# Minibinder design against a Nostocales retroviral-like aspartic protease family protein

Target sequence (possibly one domain of the protein): MLRIYETEALVDTGAVRTVLPMSIALELGLRIRGQQIAQYANGNEESIGVTEPVIIELVGREITEATLVTGNIVLIGQTVLETLDLLVDCRNQRLLPNPEHPNYPVMRI

Starting binder sequence: QSAIDDIARGRARGRDGLRPRLRLVAPSGDSEDAFRSYMRFFKETARIAERNPNARRYLAEILEALIRFLRRNQ

Predicted structure:
């Protein structure tokens, strides 16, 4: 029934992919469709679930992405920031469209 | 561009980093189908945990999420 979840997320430029808490993924009805082996600093490996793609709407833009499921906060990584062409405005503590292309995202290839 | 990268890196790091609001949209989401897939994933992770104690942390995380779901959807 509920297909939309609004939340605060932490922008983490050290992360590549979006990470969701498993409870939020379940509430959205997102299936586990794969897994990713992650290695911790101590060398241990752990298989972390990967969801089917979800639409992420941010700053009036959107991207569809499969996510990792672990932890207790939503993390937004580099893939979202780069695909949506968003920059950090440290003065006002917000994400902004790249001022060189304010009306549409541009990704270099 | 390196200046923009430095600003983003400096303000987006740490636990007091930037916290924008966003929407997550699942047009085809199905909570019962998702629950079943997480149950299967739990079973697979449990088999790993029988021989690898390091998998127990994540197994507990899956279990907590499943319990939460059951309590909300009785």
């Amino acid at each position: 029934m509920l297909r939309i979840y609004e939340t605060e997320a932490l922008v983490d430029t050290g992360a590549v992919r979006t990470v969701l808490p498993m409870s939020i993924a379940l509430e959205l009805g997102l299936r586990i469709r794969g897994q990713q082996i992650a290695q911790y600093a101590n060398g241990n490996e752990e298989s972390i679930g990967v969801t089917e793609p979800v639409i992420i709407e941010l700053v009036g833009r959107e991207i569809t992405e499969a996510t990792l499921v672990t932890g207790n906060i939503v993390l937004i990584g580099q893939t979202v920031l780069e695909t949506l062409d968003l920059l950090v405005d440290c003065r006002n503590q917000r994400l902004l469209p790249n001022p060189e292309h304010p009306n549409y995202p541009v990704m270099r290839i | 561009q390196s200046a923009i990268d430095d600003i983003a890196r400096g303000r987006a790091r740490g636990r007091d980093g930037l916290r924008p609001r966003l929407r997550l949209v699942a047009p085809s989401g199905d909570s019962e189908d998702a629950f079943r897939s997480y149950m299967r994933f739990f079973k697979e992770t449990a088999r790993i945990a029988e021989r690898n104690p390091n998998a127990r942390r994540y197994l507990a995380e899956i279990l907590e999420a499943l319990i939460r779901f059951l309590r909300r959807n009785q």

All structures and binding effects described here are computed predictions, not experimental measurements.

## The third helix

Trial 1 made the mutation E61N in the binder's third helix. Glu61 had rested against the target's Thr70, hydrogen bonding to it and to the backbone of Gly71. The mutant scored far below the parent sequence. Asn61 held no lasting target contact, and binder Arg57 lost its hydrogen bond to target Tyr40. The shorter, uncharged side chain probably could not reach glutamate's partners, and new packing by binder Ile7 did not compensate.

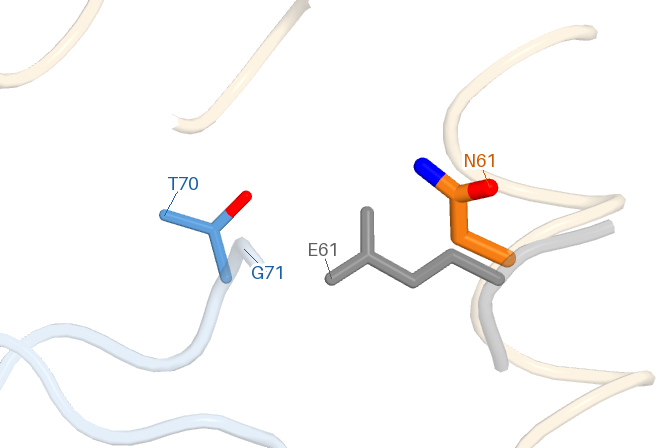
E61N near target Thr70 and Gly71, with the old side chain in gray, the new one in orange and target residues in blue. Dashes in these pictures mark polar contacts in a single prediction; the discussion ignores those that don't recur across predictions.

Trial 2 replaced the same glutamate, with its bonds to target Thr70 and Gly71, through E61R. This scored below the parent sequence. Arg61 only grazed Thr70, and the binder's salt bridges from Arg57 to target Glu46 and from Arg72 to target Glu27 disappeared. Arginine has length but donates hydrogen bonds, so the site likely needs an acceptor with glutamate's reach. Glu61 was kept.

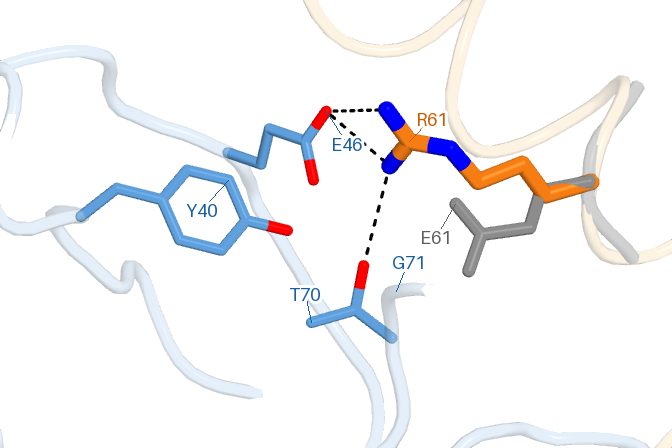
E61R with target Tyr40, Glu46, Thr70 and Gly71.

## The loops and neighboring helices

Trial 3 introduced D30S in the loop after the binder's strand, where Asp30 formed a backbone hydrogen bond with target Gly29. The two sequences scored about the same, and the parent stayed. Ser30 kept that bond, and binder Pro27 gained one to the backbone of target Leu2. Another small polar residue could apparently support the loop without a negative charge.

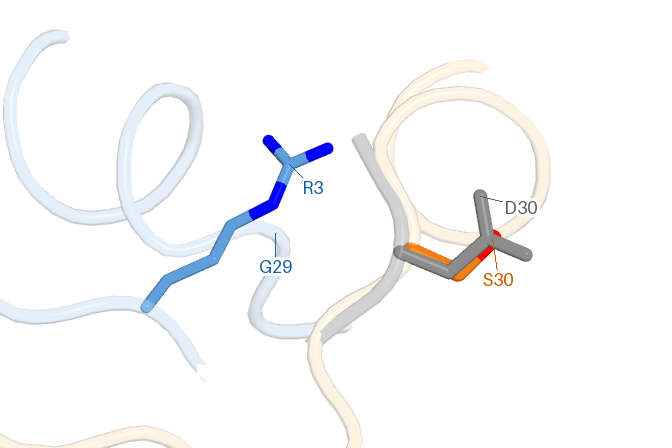
D30S beside target Arg3 and Gly29.

Trial 4 tested A12L in the first helix, where Ala12 only brushed target Thr13 and Val88. No appreciable change in binding was predicted, so the mutation was not adopted. Leu12 settled against Val88, while binder Arg57 lost its hydrogen bond to target Tyr40. The added hydrophobic contact may have been too peripheral to matter.

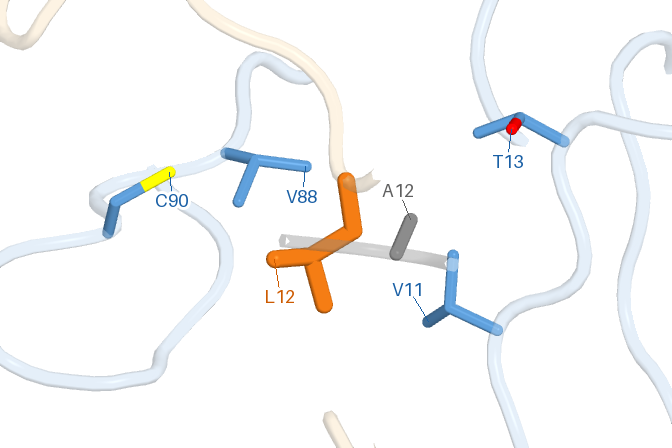
A12L with target Val11, Thr13, Val88 and Cys90.

In trial 5 the mutation was L18V, in the loop before the strand. Leu18 had made a backbone hydrogen bond with target Val11 and lain against Val11, Val88, Gln93, Arg94 and Leu95. The variant scored level with the parent sequence and was set aside. Val18 preserved all of these contacts, suggesting that a smaller aliphatic side chain covered this patch adequately.

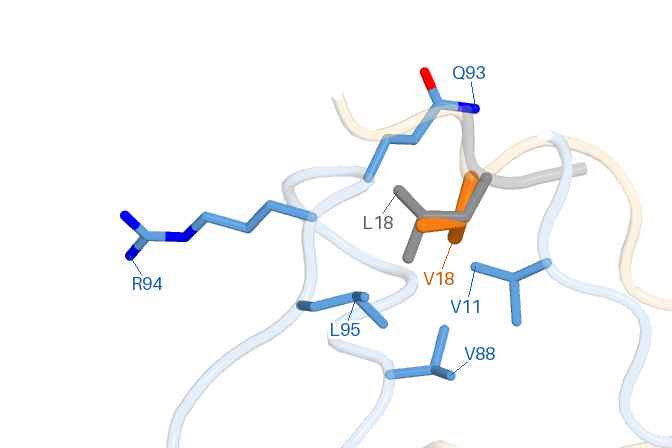
L18V among target Val11, Val88, Gln93, Arg94 and Leu95.

Trial 6 made A34V in the second helix, where Ala34 sat against target Gly29. The mutation was expected to hurt binding and was dropped. Val34 still touched Gly29, but binder Asp30 lost its backbone bond to that residue, and binder Leu24 and Pro27 came away from target Tyr5 and Ile55. Glycine lets a helix approach closely, and a branched side chain probably crowded that fit.

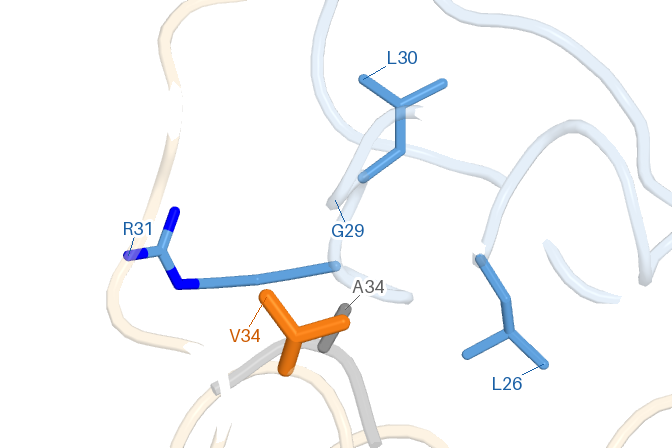
A34V facing target Leu26, Gly29, Leu30 and Arg31.

Trial 7 returned to Asp30 and its backbone bond with target Gly29, this time with D30W. The result fell far below the parent sequence, which remained in place. Trp30 leaned on Gly29 without the hydrogen bond, and binder Leu24, Pro27 and Ala34 all lost packing contacts. Exchanging a small polar group for a bulky ring likely reshaped the loop and displaced its neighbors.

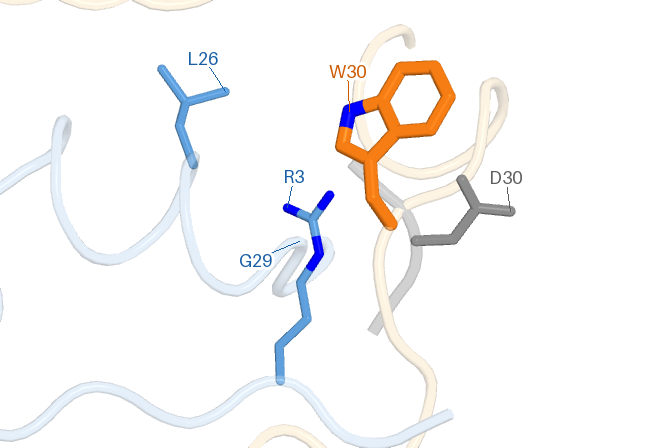
D30W near target Arg3, Leu26 and Gly29.

## The second helix and the strand

Trial 8 introduced Y38M in the second helix. Tyr38 had contacted target Met22, Leu26, Arg31 and Ile32 and hydrogen bonded to the backbone of Leu30. The mutant scored above the parent sequence and took its place. Met38 gave up the hydrogen bond and the Arg31 contact but kept the hydrophobic partners. Binder Ala34 now reached target Leu30, and Pro27 bonded to the backbone of target Leu2, although Arg57 lost its links to target Tyr40 and Glu46. A flexible, nonpolar side chain may have fitted this hydrophobic patch better than a rigid ring, letting the helix settle.

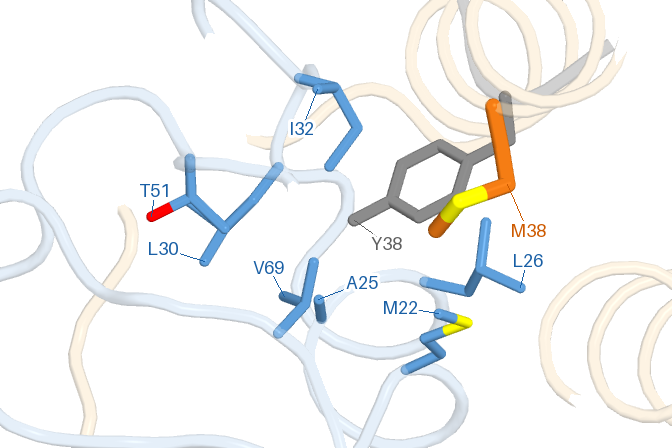
Y38M with target Met22, Ala25, Leu26, Leu30, Ile32, Thr51 and Val69.

Trial 9 tested P27K just past the strand. Pro27 had rested on target Ile55 and shared a backbone hydrogen bond with Leu2. Predicted binding was essentially unchanged, and proline was retained. Lys27 lost the Leu2 bond but still lay on Ile55, perhaps because the hydrocarbon part of its side chain could stand in for the proline ring.

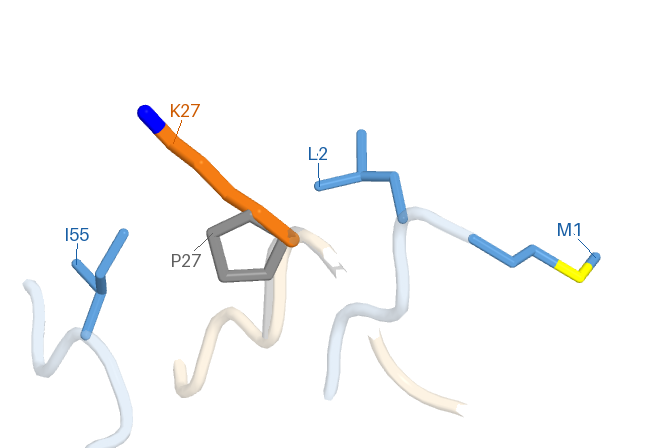
P27K beside target Met1, Leu2 and Ile55.

Trial 10 made L24M within the strand, where Leu24 paired with the backbone of target Tyr5 and nestled against Leu20, Leu28 and Ile56. It scored on a par with the parent sequence and was not carried forward. Met24 kept the backbone pairing and traded the Ile56 contact for one with Tyr5. Hydrophobic side chains of similar size seemed interchangeable here.

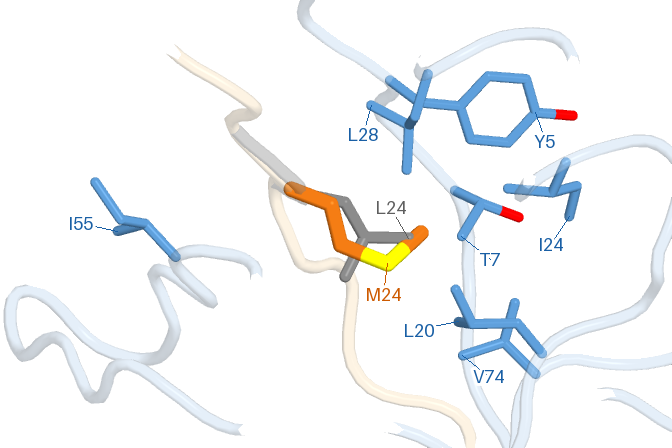
L24M among target Tyr5, Thr7, Leu20, Ile24, Leu28, Ile55 and Val74.

Trial 11 placed S31Q at the start of the second helix, where Ser31 had hydrogen bonded to target Arg3. This mutation was expected to help binding, and it joined Y38M in the parent sequence. Gln31 lay against target Arg3 and Glu27 and hydrogen bonded to the Glu27 backbone. Its greater length probably let it span from the target's first strand to its helix, with the amide supplying the new bond.

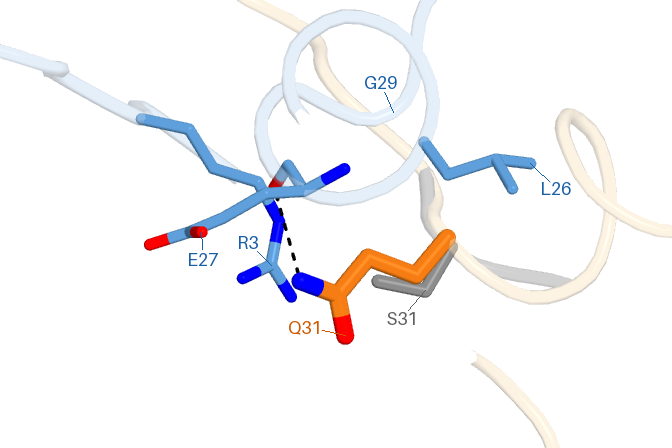
S31Q with target Arg3, Leu26, Glu27 and Gly29.

## The strand and its flanking loops

Trial 12 introduced P20V just before the strand. Pro20 had formed a backbone hydrogen bond with target Ala9 and contacted Val11, Leu58 and Leu95. The mutation was predicted to be neutral and was left out. Val20 kept everything except the Leu58 contact, so a compact hydrophobic residue appeared sufficient without proline's rigidity.

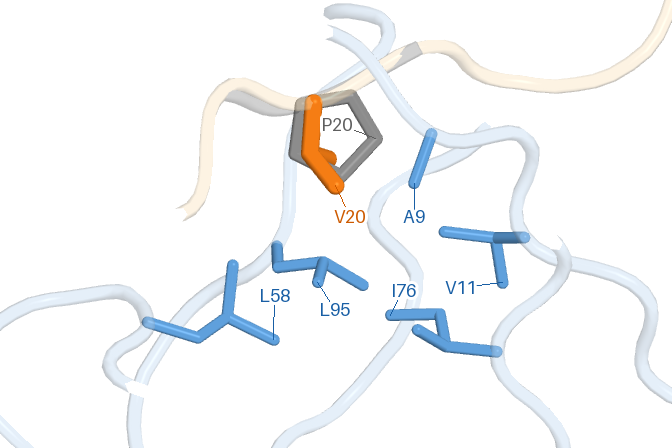
P20V near target Ala9, Val11, Leu58, Ile76 and Leu95.

Trial 13 applied D30A to the aspartate whose backbone bonded with target Gly29. The variant scored below the parent sequence, so Asp30 stayed. Ala30 made only glancing contact with target Arg3 and Gly29. Binder Pro27 let go of target Leu2 and Ile55, and the binder's own Gly29 lost its backbone bond to target Met1. Alongside the serine and tryptophan results, this suggested that small size was not enough. A short polar side chain may hold the loop in shape, as aspartate and serine often do just before a helix.

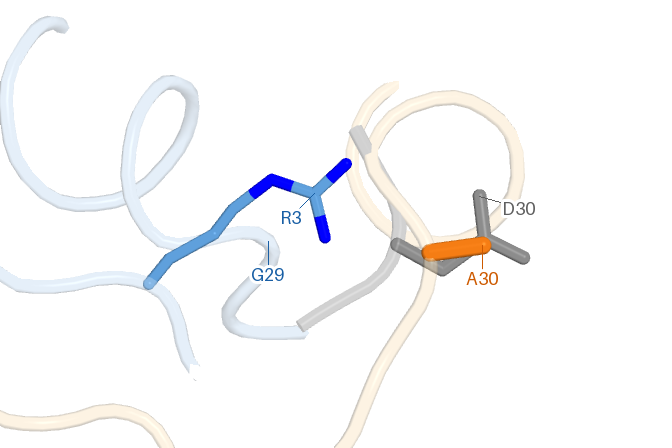
D30A beside target Arg3 and Gly29.

Trial 14 tested V25E in the strand. Val25 had lain across target Ile4, Ile55 and Glu57, with a backbone hydrogen bond to Ile55. The change was expected to hurt binding and was not kept. Glu25 retained the bond and the isoleucine contacts but no longer touched Glu57, and binder Leu22 lost contact with target Leu58. A carboxylate was probably ill suited to a hydrophobic surface beside another negative charge, and glutamate also favors strands less than valine does.

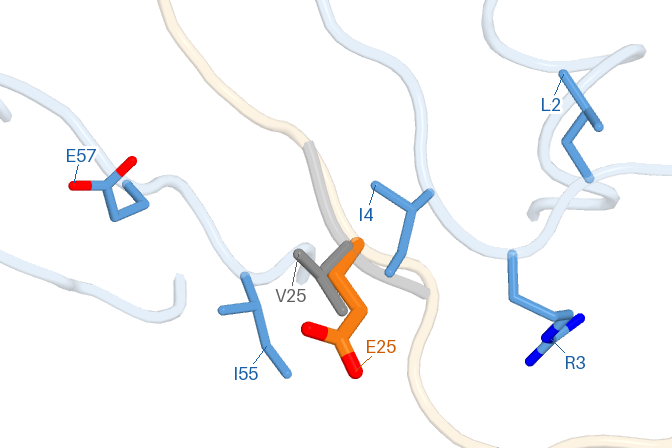
V25E with target Leu2, Arg3, Ile4, Ile55 and Glu57.

## The first and second helices

Trial 15 made R15A in the loop after the first helix, where Arg15 only skimmed target Leu10 and Val11. Its predicted binding matched that of the parent sequence, which was retained. Ala15 touched target Val88, and binder Asp16 gained packing and hydrogen bonds with target Thr13. These contacts did not explain the lack of change.

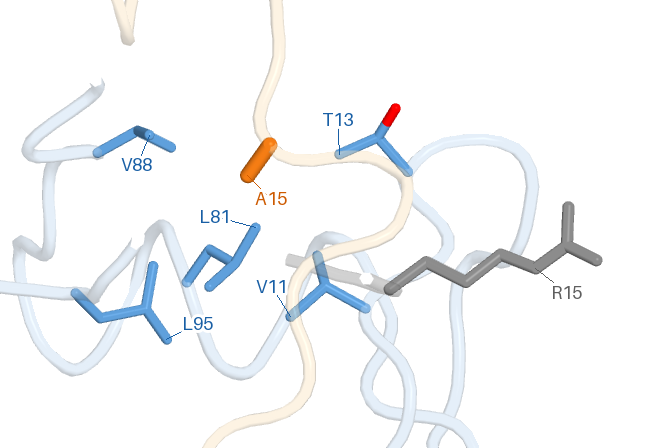
R15A with target Val11, Thr13, Leu81, Val88 and Leu95, the old binder overlaid on the new pose.

Trial 16 introduced I4L in the first helix, at a residue with no persistent target contact in the parent sequence. The variant scored neither appreciably above nor below the parent and was not adopted. Leu4 reached target Tyr40 and Thr70. Since the first helix had also picked up new contacts in trials 1 and 4 without benefit, it may have been only loosely placed against the target.

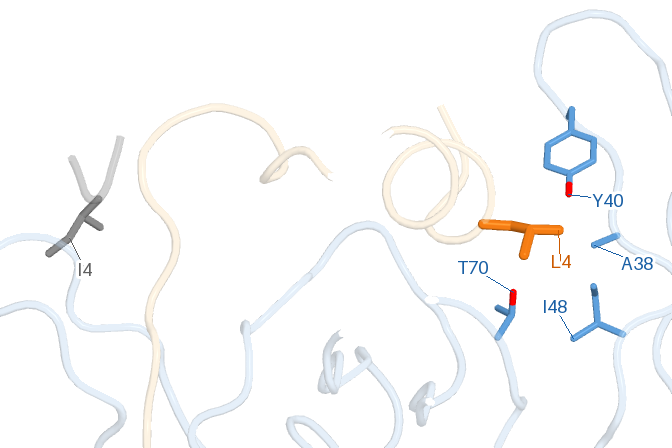
I4L with target Ala38, Tyr40, Ile48 and Thr70, the old binder overlaid on the new pose.

Trial 17 tested F41L in the second helix, where Phe41 had rested on target Ile32 and Gly49. The mutant scored above the parent sequence and replaced it. Leu41 kept both contacts and added target Gln35, while binder Ser37 gained packing against target Ile32 and Gln31 lost its packing against target Glu27. As at position 38, a smaller nonaromatic side chain may have let the helix sit more snugly.

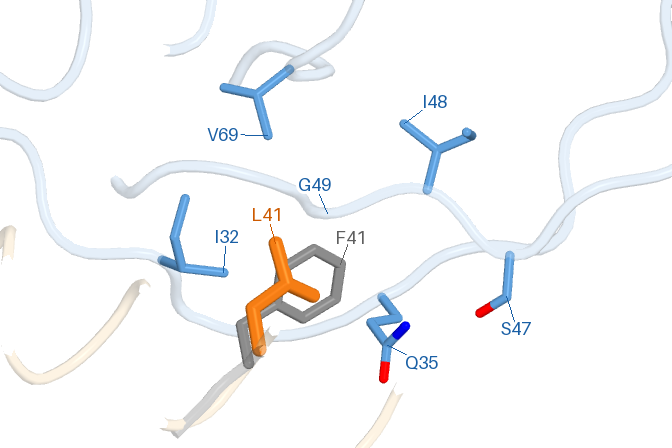
F41L among target Ile32, Gln35, Ser47, Ile48, Gly49 and Val69.

## The assembled interface

The best design combined S31Q, Y38M and F41L, all in the second helix. It scored far above the starting binder, and its interface was predicted with confidence.

Final binder sequence: QSAIDDIARGRARGRDGLRPRLRLVAPSGDQEDAFRSMMRLFKETARIAERNPNARRYLAEILEALIRFLRRNQ

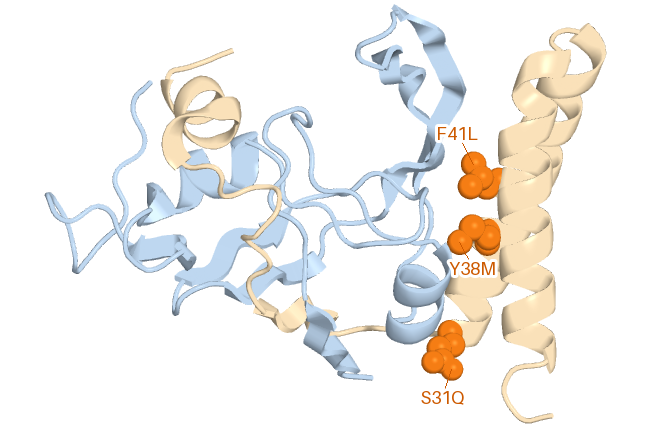
The final complex, with the target in pale blue, the binder in pale orange and the side chains that differ from the start as orange spheres.

## What the target wants from a binder

The predictions favored a binder strand held by backbone hydrogen bonds, with positions 20 to 26 pairing with target Ala9, Thr7, Tyr5 and Arg3 on one side and Glu57 and Ile55 on the other. Hydrophobic side chains accompanied this pairing: leucine or valine at binder position 18, proline or valine at 20, leucine or methionine at 24, and valine at 25, where a negative charge is best avoided.

In the second helix, the predictions preferred methionine at 38 and leucine at 41 to the original aromatic rings, covering target Met22, Leu26, Ile32 and Gly49. They also favored glutamine at 31, reaching the backbone of target Glu27, and alanine over the bulkier valine at 34, opposite target Gly29. Position 30 did best with aspartate or serine, while both alanine and tryptophan were expected to weaken binding.

In the third helix, the predictions favored keeping Glu61 for its hydrogen bonds to target Thr70 and Gly71, and neither asparagine nor arginine could substitute. Binder Leu22, Arg23 and Tyr58 also made substantial modelled contacts but were never varied. Extra contacts from the first helix and the loop after it brought no predicted gain.